# Redesigning a nanobody against a Serratia fonticola tail assembly chaperone

The target, a tail assembly chaperone from Serratia fonticola or possibly one domain of it: MSDTTEGDLEKLLSTREIEVGKEKLTIREYSLIDSLALYQVIDPFIEALAEVMKASEMPDVEQVRAVMAEHKERIPELIGRAIDRPAAWVAKLSAADSLILIDWWWVLNRAFFIGAATRKIRATQGNKEK

The starting nanobody: QVQLQESGGGLVQPGGSLRLSCAASGRLFFILADSWFRQAPGKEREFVATAISWADIPFYADSVQGRFTVSRDNAKNTVYLQMNSLKPEDTAVYYCAILLIDEGGERKLYWGQGTQVTVSS

Modelled complex:
Amino acid sequence: MSDTTEGDLEKLLSTREIEVGKEKLTIREYSLIDSLALYQVIDPFIEALAEVMKASEMPDVEQVRAVMAEHKERIPELIGRAIDRPAAWVAKLSAADSLILIDWWWVLNRAFFIGAATRKIRATQGNKEK
Amino acid sequence: QVQLQESGGGLVQPGGSLRLSCAASGRLFFILADSWFRQAPGKEREFVATAISWADIPFYADSVQGRFTVSRDNAKNTVYLQMNSLKPEDTAVYYCAILLIDEGGERKLYWGQGTQVTVSS
């Protein structure tokens, strides 16, 4: 039996059940299949996040929300994949209902986004050093 | 190298309070969560509390809910654990841990050395 405390933290950050409106939802961390399915949608968002991170290694909440706002047409699809709902369903949520969903979606998936953005920054710095 | 230094442990009577601190130094790239764990003699290390660094959302083990409060001072890169209404069952070595994304984009977990908390009559 594993007694690593890392496993408890990983469970906390891999899935979450919430209530949005009258619907019970499970929010997941992206799988490999999710990331591949989102490939064309996700890249412009990651590039924008990488630009913010070049100016600030630790982007704050408002900086991340600004990037989300700039890519508002893409966000419903990104969230929808994590909850197994259509983008249109997400896009029709009231602002009040969407707040908890957006925050938990980001909490569970930010490691993927931040990691990808970091790798893009590193690749750019490597090219400049040539 | 990330280094974590806990402080604030000690001996306290039941019902008393202590405040633990965890000062982080080194290349803290992107912090995901700041956590506290504890290990009592003869027992496995167990989760106590975490602060998720996005919306300052705390999570607590059932055994400490309502008595312990985790908080963060971003200016000092320091995490606190306020422990109130302490019980003998809280006696343990308390460890600070930080989960982060490093400069290479990889998820890493760092641990402190631990600080002893003893609650006895």
């Amino acid at each position: 039996m594993s007694d690593t405390t890392e496993g408890d933290l990983e469970k906390l950050l891999s899935t979450r059940e919430i209530e949005v409106g009258k619907e019970k939802l499970t929010i997941r961390e992206y799988s490999l299949i999710d990331s591949l399915a989102l490939y064309q949608v996700i890249d412009p968002f990651i590039e924008a996040l990488a630009e913010v991170m070049k100016a600030s290694e630790m982007p704050d909440v408002e900086q991340v929300r600004a990037v989300m706002a700039e890519h508002k047409e893409r966000i419903p699809e990104l969230i929808g994949r994590a909850i197994d709902r259509p983008a249109a369903w997400v896009a029709k949520l009231s602002a009040a209902d969407s707040l908890i969903l957006i925050d938990w979606w980001w909490v569970l998936n930010r490691a993927f986004f931040i990691g990808a953005a970091t790798r893009k920054i590193r690749a750019t710095q490597g090219n400049k050093e040539k | 190298q990330v280094q974590l230094q806990e402080s604030g442990g000690g001996l306290v009577q039941p019902g008393g309070s202590l405040r633990l601190s965890c000062a982080a130094s080194g290349r803290l790239f992107f912090i995901l969560a700041d956590s506290w764990f504890r290990q009592a003699p003869g027992k496995e290390r167990e989760f106590v509390a975490t602060a998720i660094s996005w919306a300052d959302i705390p999570f607590y083990a059932d055994s400490v809910q309502g008595r312990f409060t985790v908080s963060r001072d971003n200016a000092k890169n320091t995490v606190y654990l306020q422990m109130n209404s302490l019980k003998p069952e809280d006696t343990a070595v308390y460890y600070c841990a930080i989960l982060l994304i490093d400069e290479g984009g990889e998820r890493k977990l760092y641990w402190g050395q631990g600080t002893q908390v003893t609650v006895s009559s």

The site is mostly helical, with hydrophobic side chains interspersed among charged ones. The nanobody's CDR1 lies against target Met58, Arg110, Ala111 and Ile114. CDR2 covers target Leu13, Val61, Val64, Trp104, Trp106 and Val107, while CDR3 reaches target Leu9, Glu29, Ala111, Ile114 and Arg119. Both chains are numbered sequentially, with no antibody numbering scheme.

All structures and outcomes here come from computer prediction and are not laboratory measurements. Each round makes substitutions in the binder and compares the result with the baseline, the best design up to that point.

## Round 1: L32Y

L32Y is predicted to bind far worse, and the starting design remains the baseline. In CDR1, Leu32 packs against target Arg110 and Ala111 and forms a backbone hydrogen bond to Arg110. With tyrosine, the nanobody cannot be placed reliably. A backbone bond needs a close approach, which the larger ring may obstruct.

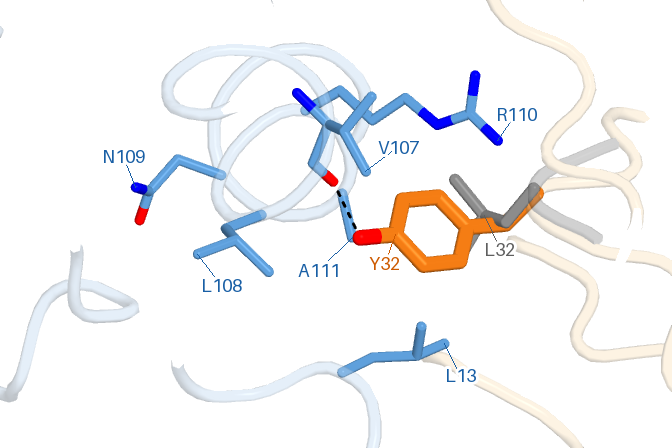
L32Y near target Arg110 and Ala111, with the old side chain in gray, the new one in orange and target residues in blue. Each close-up shows one of several predicted models, with close polar atoms joined by dashes; the discussion ignores those that don't recur across predictions.

## Round 2: L99Y/R107Y

L99Y/R107Y is also predicted to bind far worse and is dropped. In the baseline's CDR3, Leu99 rests on target Leu9, and Arg107 forms a salt bridge with target Glu29. The variant yields no dependable model of the complex. Tyrosine adds bulk at 99 and removes the charge at 107, and either could be responsible.

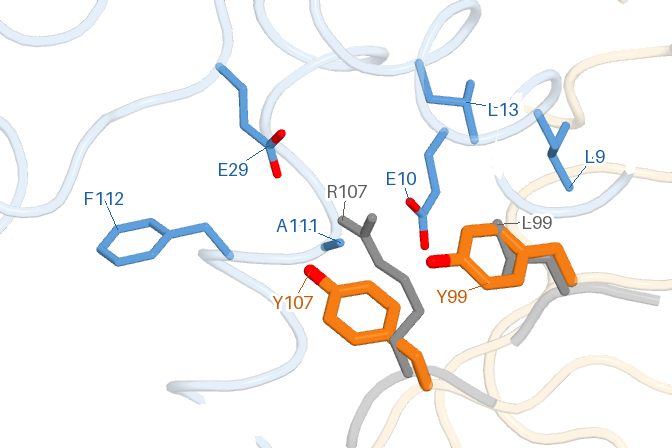
L99Y/R107Y with target Leu9, Glu10, Leu13 and Glu29.

## Round 3: I101R

With I101R, the nanobody is predicted to bind far worse, so Ile101 stays. This CDR3 residue covers target Ala111 and Ile114, and its replacement leaves the binding arrangement uncertain. A charged side chain is probably a poor partner for this nonpolar patch, because burying it costs favorable interactions with water.

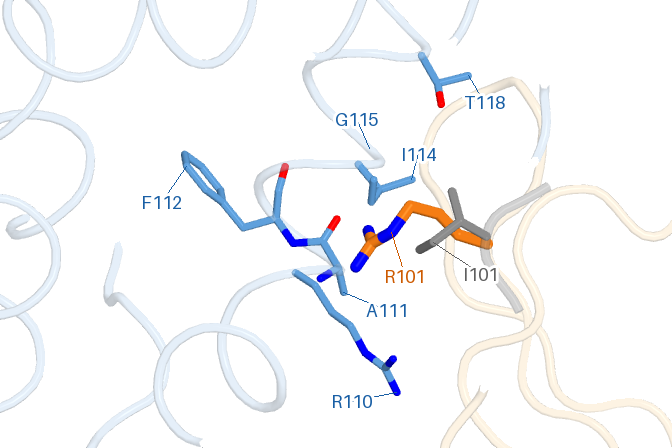
I101R, laid onto the baseline's pose, near target Ala111 and Ile114.

## Round 4: L109S

L109S is predicted to bind better and becomes the baseline. Leu109 in CDR3 packs against target Glu6, which the smaller, polar serine only grazes. Nearby, binder Phe37 moves from target Thr5 to Asp8, Phe47 gains target Leu12, and Arg107 gains target Glu10. Binder Phe59 loses its packing on target Arg16 and Trp104. Removing a hydrophobic group from beside an acidic residue may let the framework settle more favorably on the target's N-terminal helix.

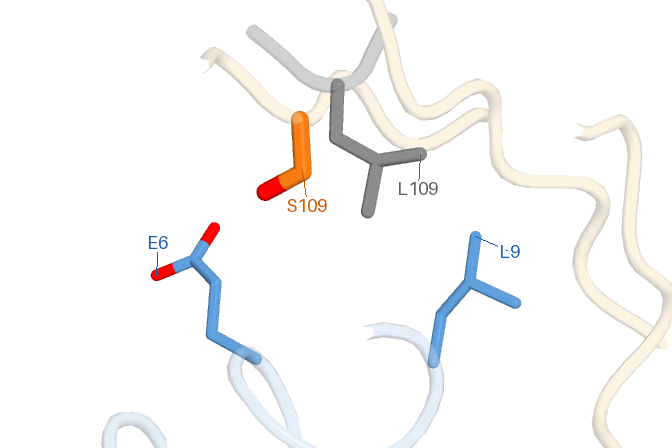
L109S beside target Glu6 and Leu9.

## Round 5: L99I/E106M

The L99I/E106M variant is predicted to bind worse and is set aside. Ile99 keeps target Leu9 and adds Leu13, but binder Ile52 loses Leu13. Glu106 only brushes target Arg119, and methionine finds no lasting partner. Binder Arg107 also loses target Glu10, while Phe59 regains Arg16. These exchanges do not clearly explain the decline or assign it to either substitution.

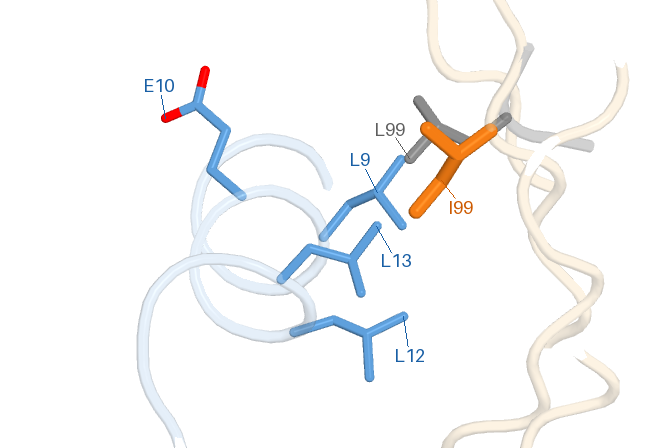
L99I with target Leu9, Glu10, Leu12 and Leu13.

## Round 6: L32S/G105A

L32S/G105A is predicted to bind far worse, leaving the baseline unchanged. Both original residues make backbone hydrogen bonds, Leu32 to target Arg110 and Gly105, in CDR3, to target Arg119. No reliable placement emerges for the variant. Serine offers little to replace leucine's packing on target Arg110 and Ala111, and alanine may alter the loop, but their effects cannot be separated.

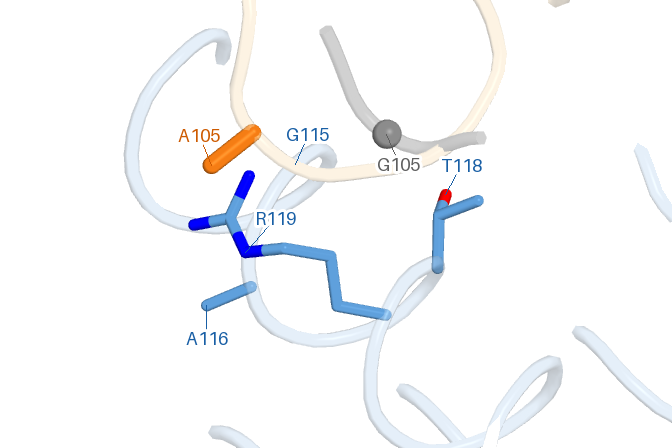
G105A, laid onto the baseline's pose, near target Gly115, Thr118 and Arg119.

## Round 7: G105N

On its own, G105N is predicted to bind far worse and is discarded. The baseline has a backbone hydrogen bond from Gly105 to target Arg119, whereas the asparagine variant has no well-defined position on the target. The polar amide may disturb that bond without supplying useful packing in return.

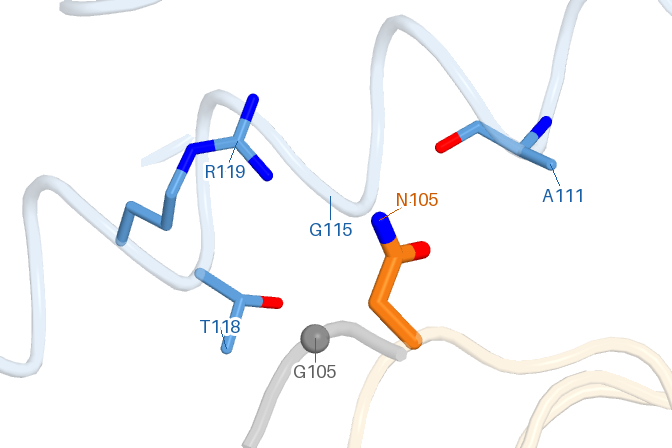
G105N near target Gly115, Thr118 and Arg119.

## Round 8: I52L/W54L/F59M

Together, I52L/W54L/F59M are predicted to bind far worse, and none is kept. In CDR2, Ile52 packs on target Leu13, Trp104 and Val107. Trp54 lies against target Val61, Val64, Trp106 and Val107 and hydrogen-bonds to Asp103, while Phe59 only skims target Leu12 and Arg16. The variant cannot be positioned with confidence. Losing the broad tryptophan ring is a plausible cause, although it is not tested separately.

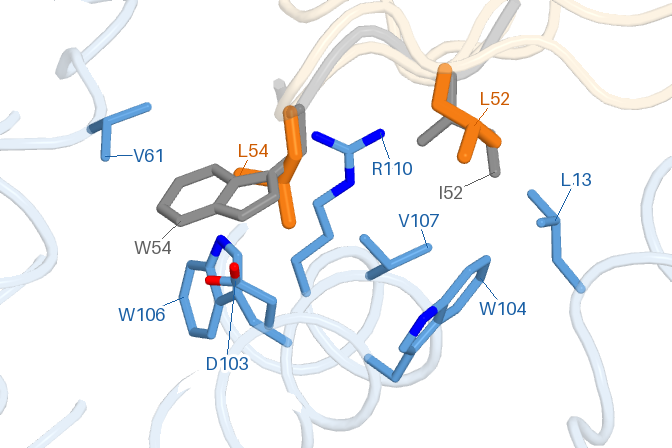
I52L and W54L, laid onto the baseline's pose, with target Leu13, Val61, Asp103, Trp104, Trp106 and Val107.

## Round 9: G105W

G105W is predicted to bind about as well as the baseline and is not adopted. Tryptophan gives up glycine's hydrogen bond to target Arg119 and packs on target Met58, Ile114 and Gly115. Binder Phe59 regains target Arg16, but CDR1 loses the contacts of Phe29 with target Thr118, Phe30 with Pro59 and Leu32 with Arg110. The gains and losses appear to cancel. Position 105 can evidently hold a large side chain, so size alone does not explain the asparagine result.

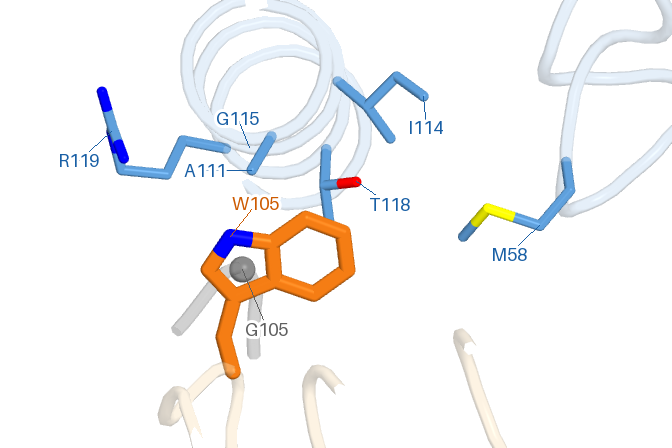
G105W with target Met58, Ile114, Gly115 and Arg119.

## Round 10: G105L

G105L is predicted to bind better and is carried forward. In place of the backbone bond to target Arg119, leucine packs along target Gly115, Thr118, Arg119 and Arg122. A glycine leaves a hollow on a helix surface, and arginine has a nonpolar stem, so this charged stretch can still suit a hydrophobic side chain. Leucine seems to fit it better than polar asparagine or bulky tryptophan.

Elsewhere, binder Phe29, Phe30 and Trp54 gain packing on target Met58, Arg110 and Asp103, respectively. Binder Phe30, Leu32 and Ile52 lose packing on target Pro59, Arg110 and Leu13, respectively.

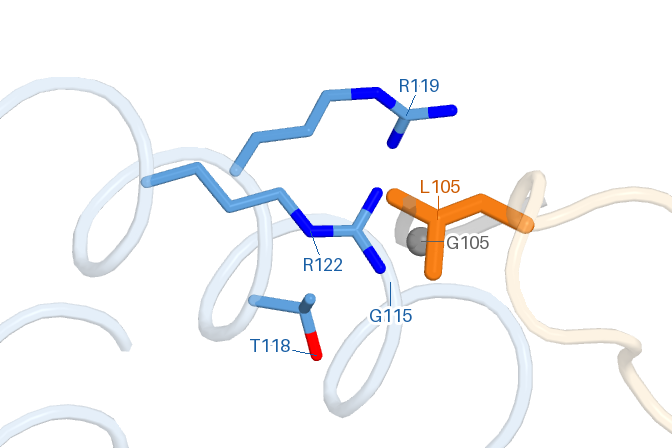
G105L with target Gly115, Thr118, Arg119 and Arg122.

## Round 11: I101L/R107K

The I101L/R107K pair is predicted to bind better and forms the new baseline. By this stage Ile101 packs only on target Ala111, and leucine reaches Ile114 as well. Lys107 preserves the salt bridge to target Glu29 and adds packing on Ala111, while binder Leu32 recovers its packing on target Arg110. Both substitutions keep the original chemistry and change its shape. Fuller coverage around Ala111 may explain the gain, but the credit belongs to the pair.

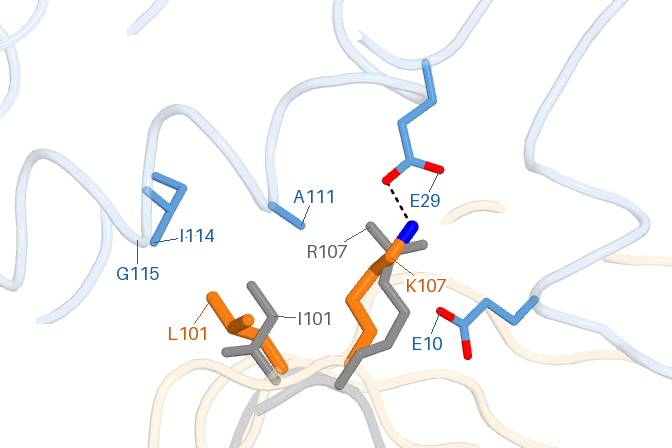
I101L/R107K with target Glu29, Ala111 and Ile114.

## Round 12: L99K/L105F/K107R

L99K/L105F/K107R is predicted to bind far worse and is not retained. Lys99 still touches target Leu9 and trades Glu10 for Leu13, bringing a charged side chain to hydrophobic neighbors. Phe105 keeps target Gly115 and Thr118 but loses Arg119 and Arg122. Arg107 keeps the salt bridge to target Glu29 but loses Ala111. Binder Leu32 also loses Ala111 and Phe59 loses target Trp104, although Thr50 gains target Leu12. The damage is probably spread over several positions.

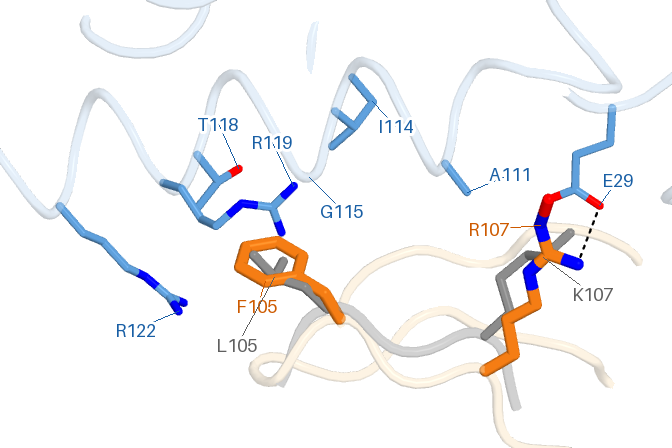
L105F and K107R with target Glu29, Ala111, Gly115, Thr118, Arg119 and Arg122.

## Round 13: L99F/L101D

With L99F/L101D, the nanobody is again predicted to bind far worse, and both leucines stay. Leu99 packs on target Leu9 and Glu10, and Leu101 on target Ala111 and Ile114. The variant gives no trustworthy arrangement. Aspartate, like arginine earlier, would bring a charge to the nonpolar patch, and the ring at 99 may add crowding.

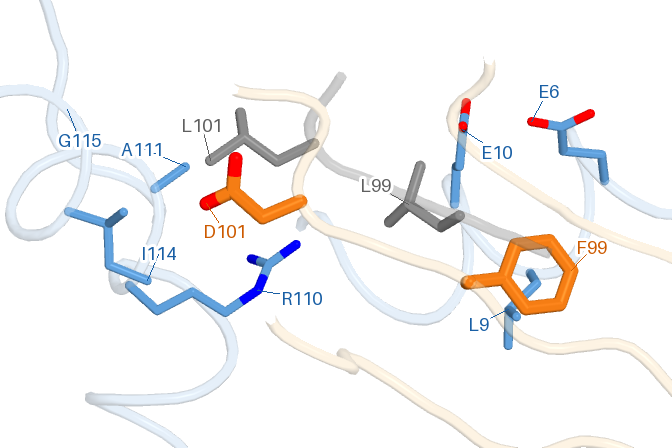
L99F/L101D with target Leu9, Glu10, Ala111 and Ile114.

## Round 14: S53L/L101I

S53L/L101I is predicted to bind worse, so the baseline stands. Ser53 in CDR2 hydrogen-bonds to target Arg110 through both its backbone and its side chain, and leucine keeps only the backbone bond. Ile101 touches target Ala111 and Ile114, as leucine does. The missing hydroxyl is the visible loss, but a subtler change of fit at 101 cannot be excluded.

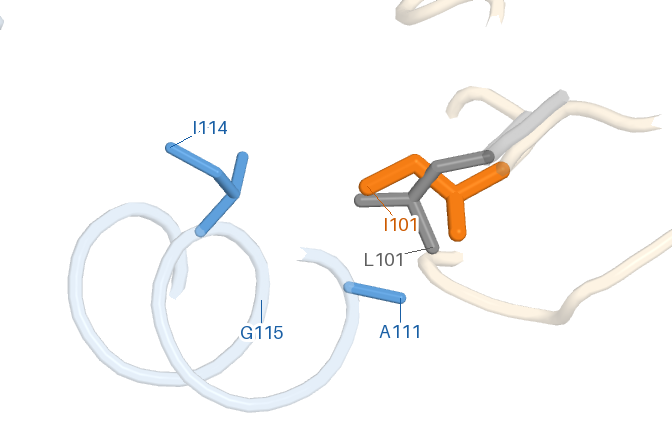
L101I with target Ala111, Ile114 and Gly115.

## Round 15: F30L/P58T/E103D

The F30L/P58T/E103D combination is predicted to bind better and becomes the baseline. Leu30 in CDR1 keeps phenylalanine's packing on target Met58 and Ile114 but gives up Arg110. Binder position 58, in CDR2, has no persistent contact as either proline or threonine. Asp103 in CDR3 retains glutamate's backbone hydrogen bond to target Arg122. The only new packing joins binder Phe37 to target Leu12, so the contacts do little to explain the gain.

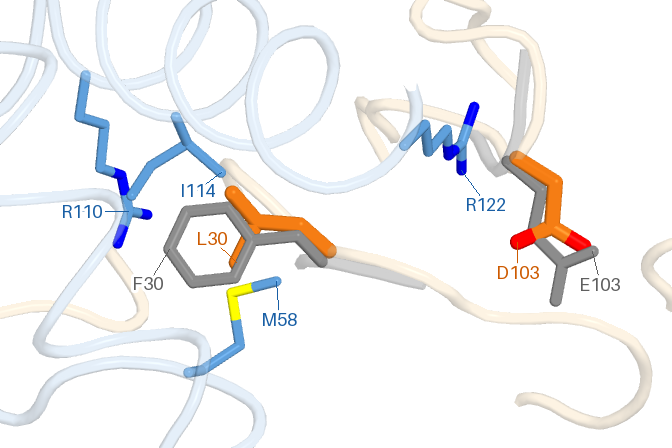
F30L and E103D with target Met58, Arg110, Ile114 and Arg122.

## Round 16: A33P/K107R/S109G

A33P/K107R/S109G is predicted to bind far worse and is dropped. In the baseline, Ala33 and Ser109 make only glancing contact with target Leu13 and Leu9, respectively, while Lys107 engages target Glu29 and Ala111. The variant has no reliable pose. Arginine at 107 supports the salt bridge in earlier designs, so suspicion falls partly on the backbone: proline may distort CDR1 beside Leu32, and glycine may loosen CDR3.

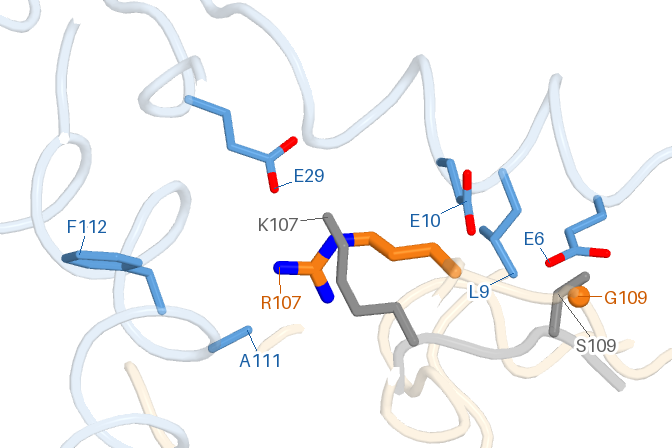
K107R and S109G, laid onto the baseline's pose, with target Glu6, Leu9, Glu29 and Ala111.

## Round 17: D34M

D34M leaves predicted binding essentially unchanged and is not adopted. Neither side chain at this CDR1 position touches the target consistently. Binder Phe59 gains target Leu12 and Leu13 while Phe37 loses Leu12, an exchange with no apparent net benefit.

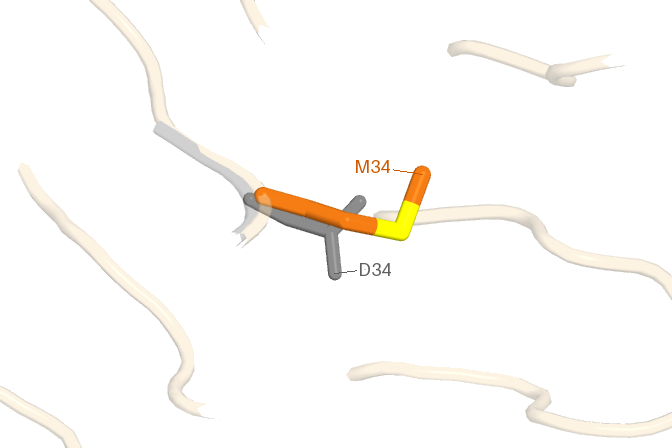
D34M, with no target residue close enough to be drawn.

## The final design

The best design comes from round 15 and carries F30L/P58T/I101L/E103D/G105L/R107K/L109S. It is predicted to bind far better than the starting nanobody, and its interface is modelled with confidence.

Its sequence: QVQLQESGGGLVQPGGSLRLSCAASGRLFLILADSWFRQAPGKEREFVATAISWADITFYADSVQGRFTVSRDNAKNTVYLQMNSLKPEDTAVYYCAILLLDDGLEKKSYWGQGTQVTVSS

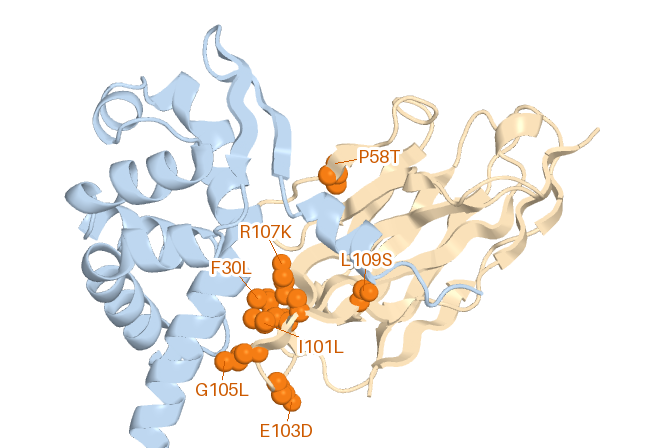
The final complex, with the target in pale blue, the binder in pale orange and side chains that differ from the start as orange spheres.

## What this target wants from a binder

The predictions favor medium-sized aliphatic side chains along the target helix from Arg110 to Arg122. Binder Leu32 and Leu101 cover target Ala111, Leu30 and Leu101 meet Ile114, and Leu105 lies over Gly115, Thr118 and the neighboring arginines. Binder Leu99 plays a similar part against target Leu9 and Leu13. In CDR2, the best design keeps Ile52 on target Leu13 and Val107, and the broad ring of Trp54 on target Val61, Val64, Trp106 and Val107.

The favored polar contacts are hydrogen bonds from binder Ser53 and the Leu32 backbone to target Arg110, a backbone bond from binder Asp103 to target Arg122, and a salt bridge from Lys107 to target Glu29. At binder position 109, serine is preferred to leucine.

The clearest changes to avoid, according to the predictions, are tyrosine at binder position 32, arginine at 101 and asparagine at 105. Variants with aspartate at 101, a ring or charge at 99, a smaller side chain at 54 or proline at 33 also fare poorly, although those substitutions appear only in combination with others.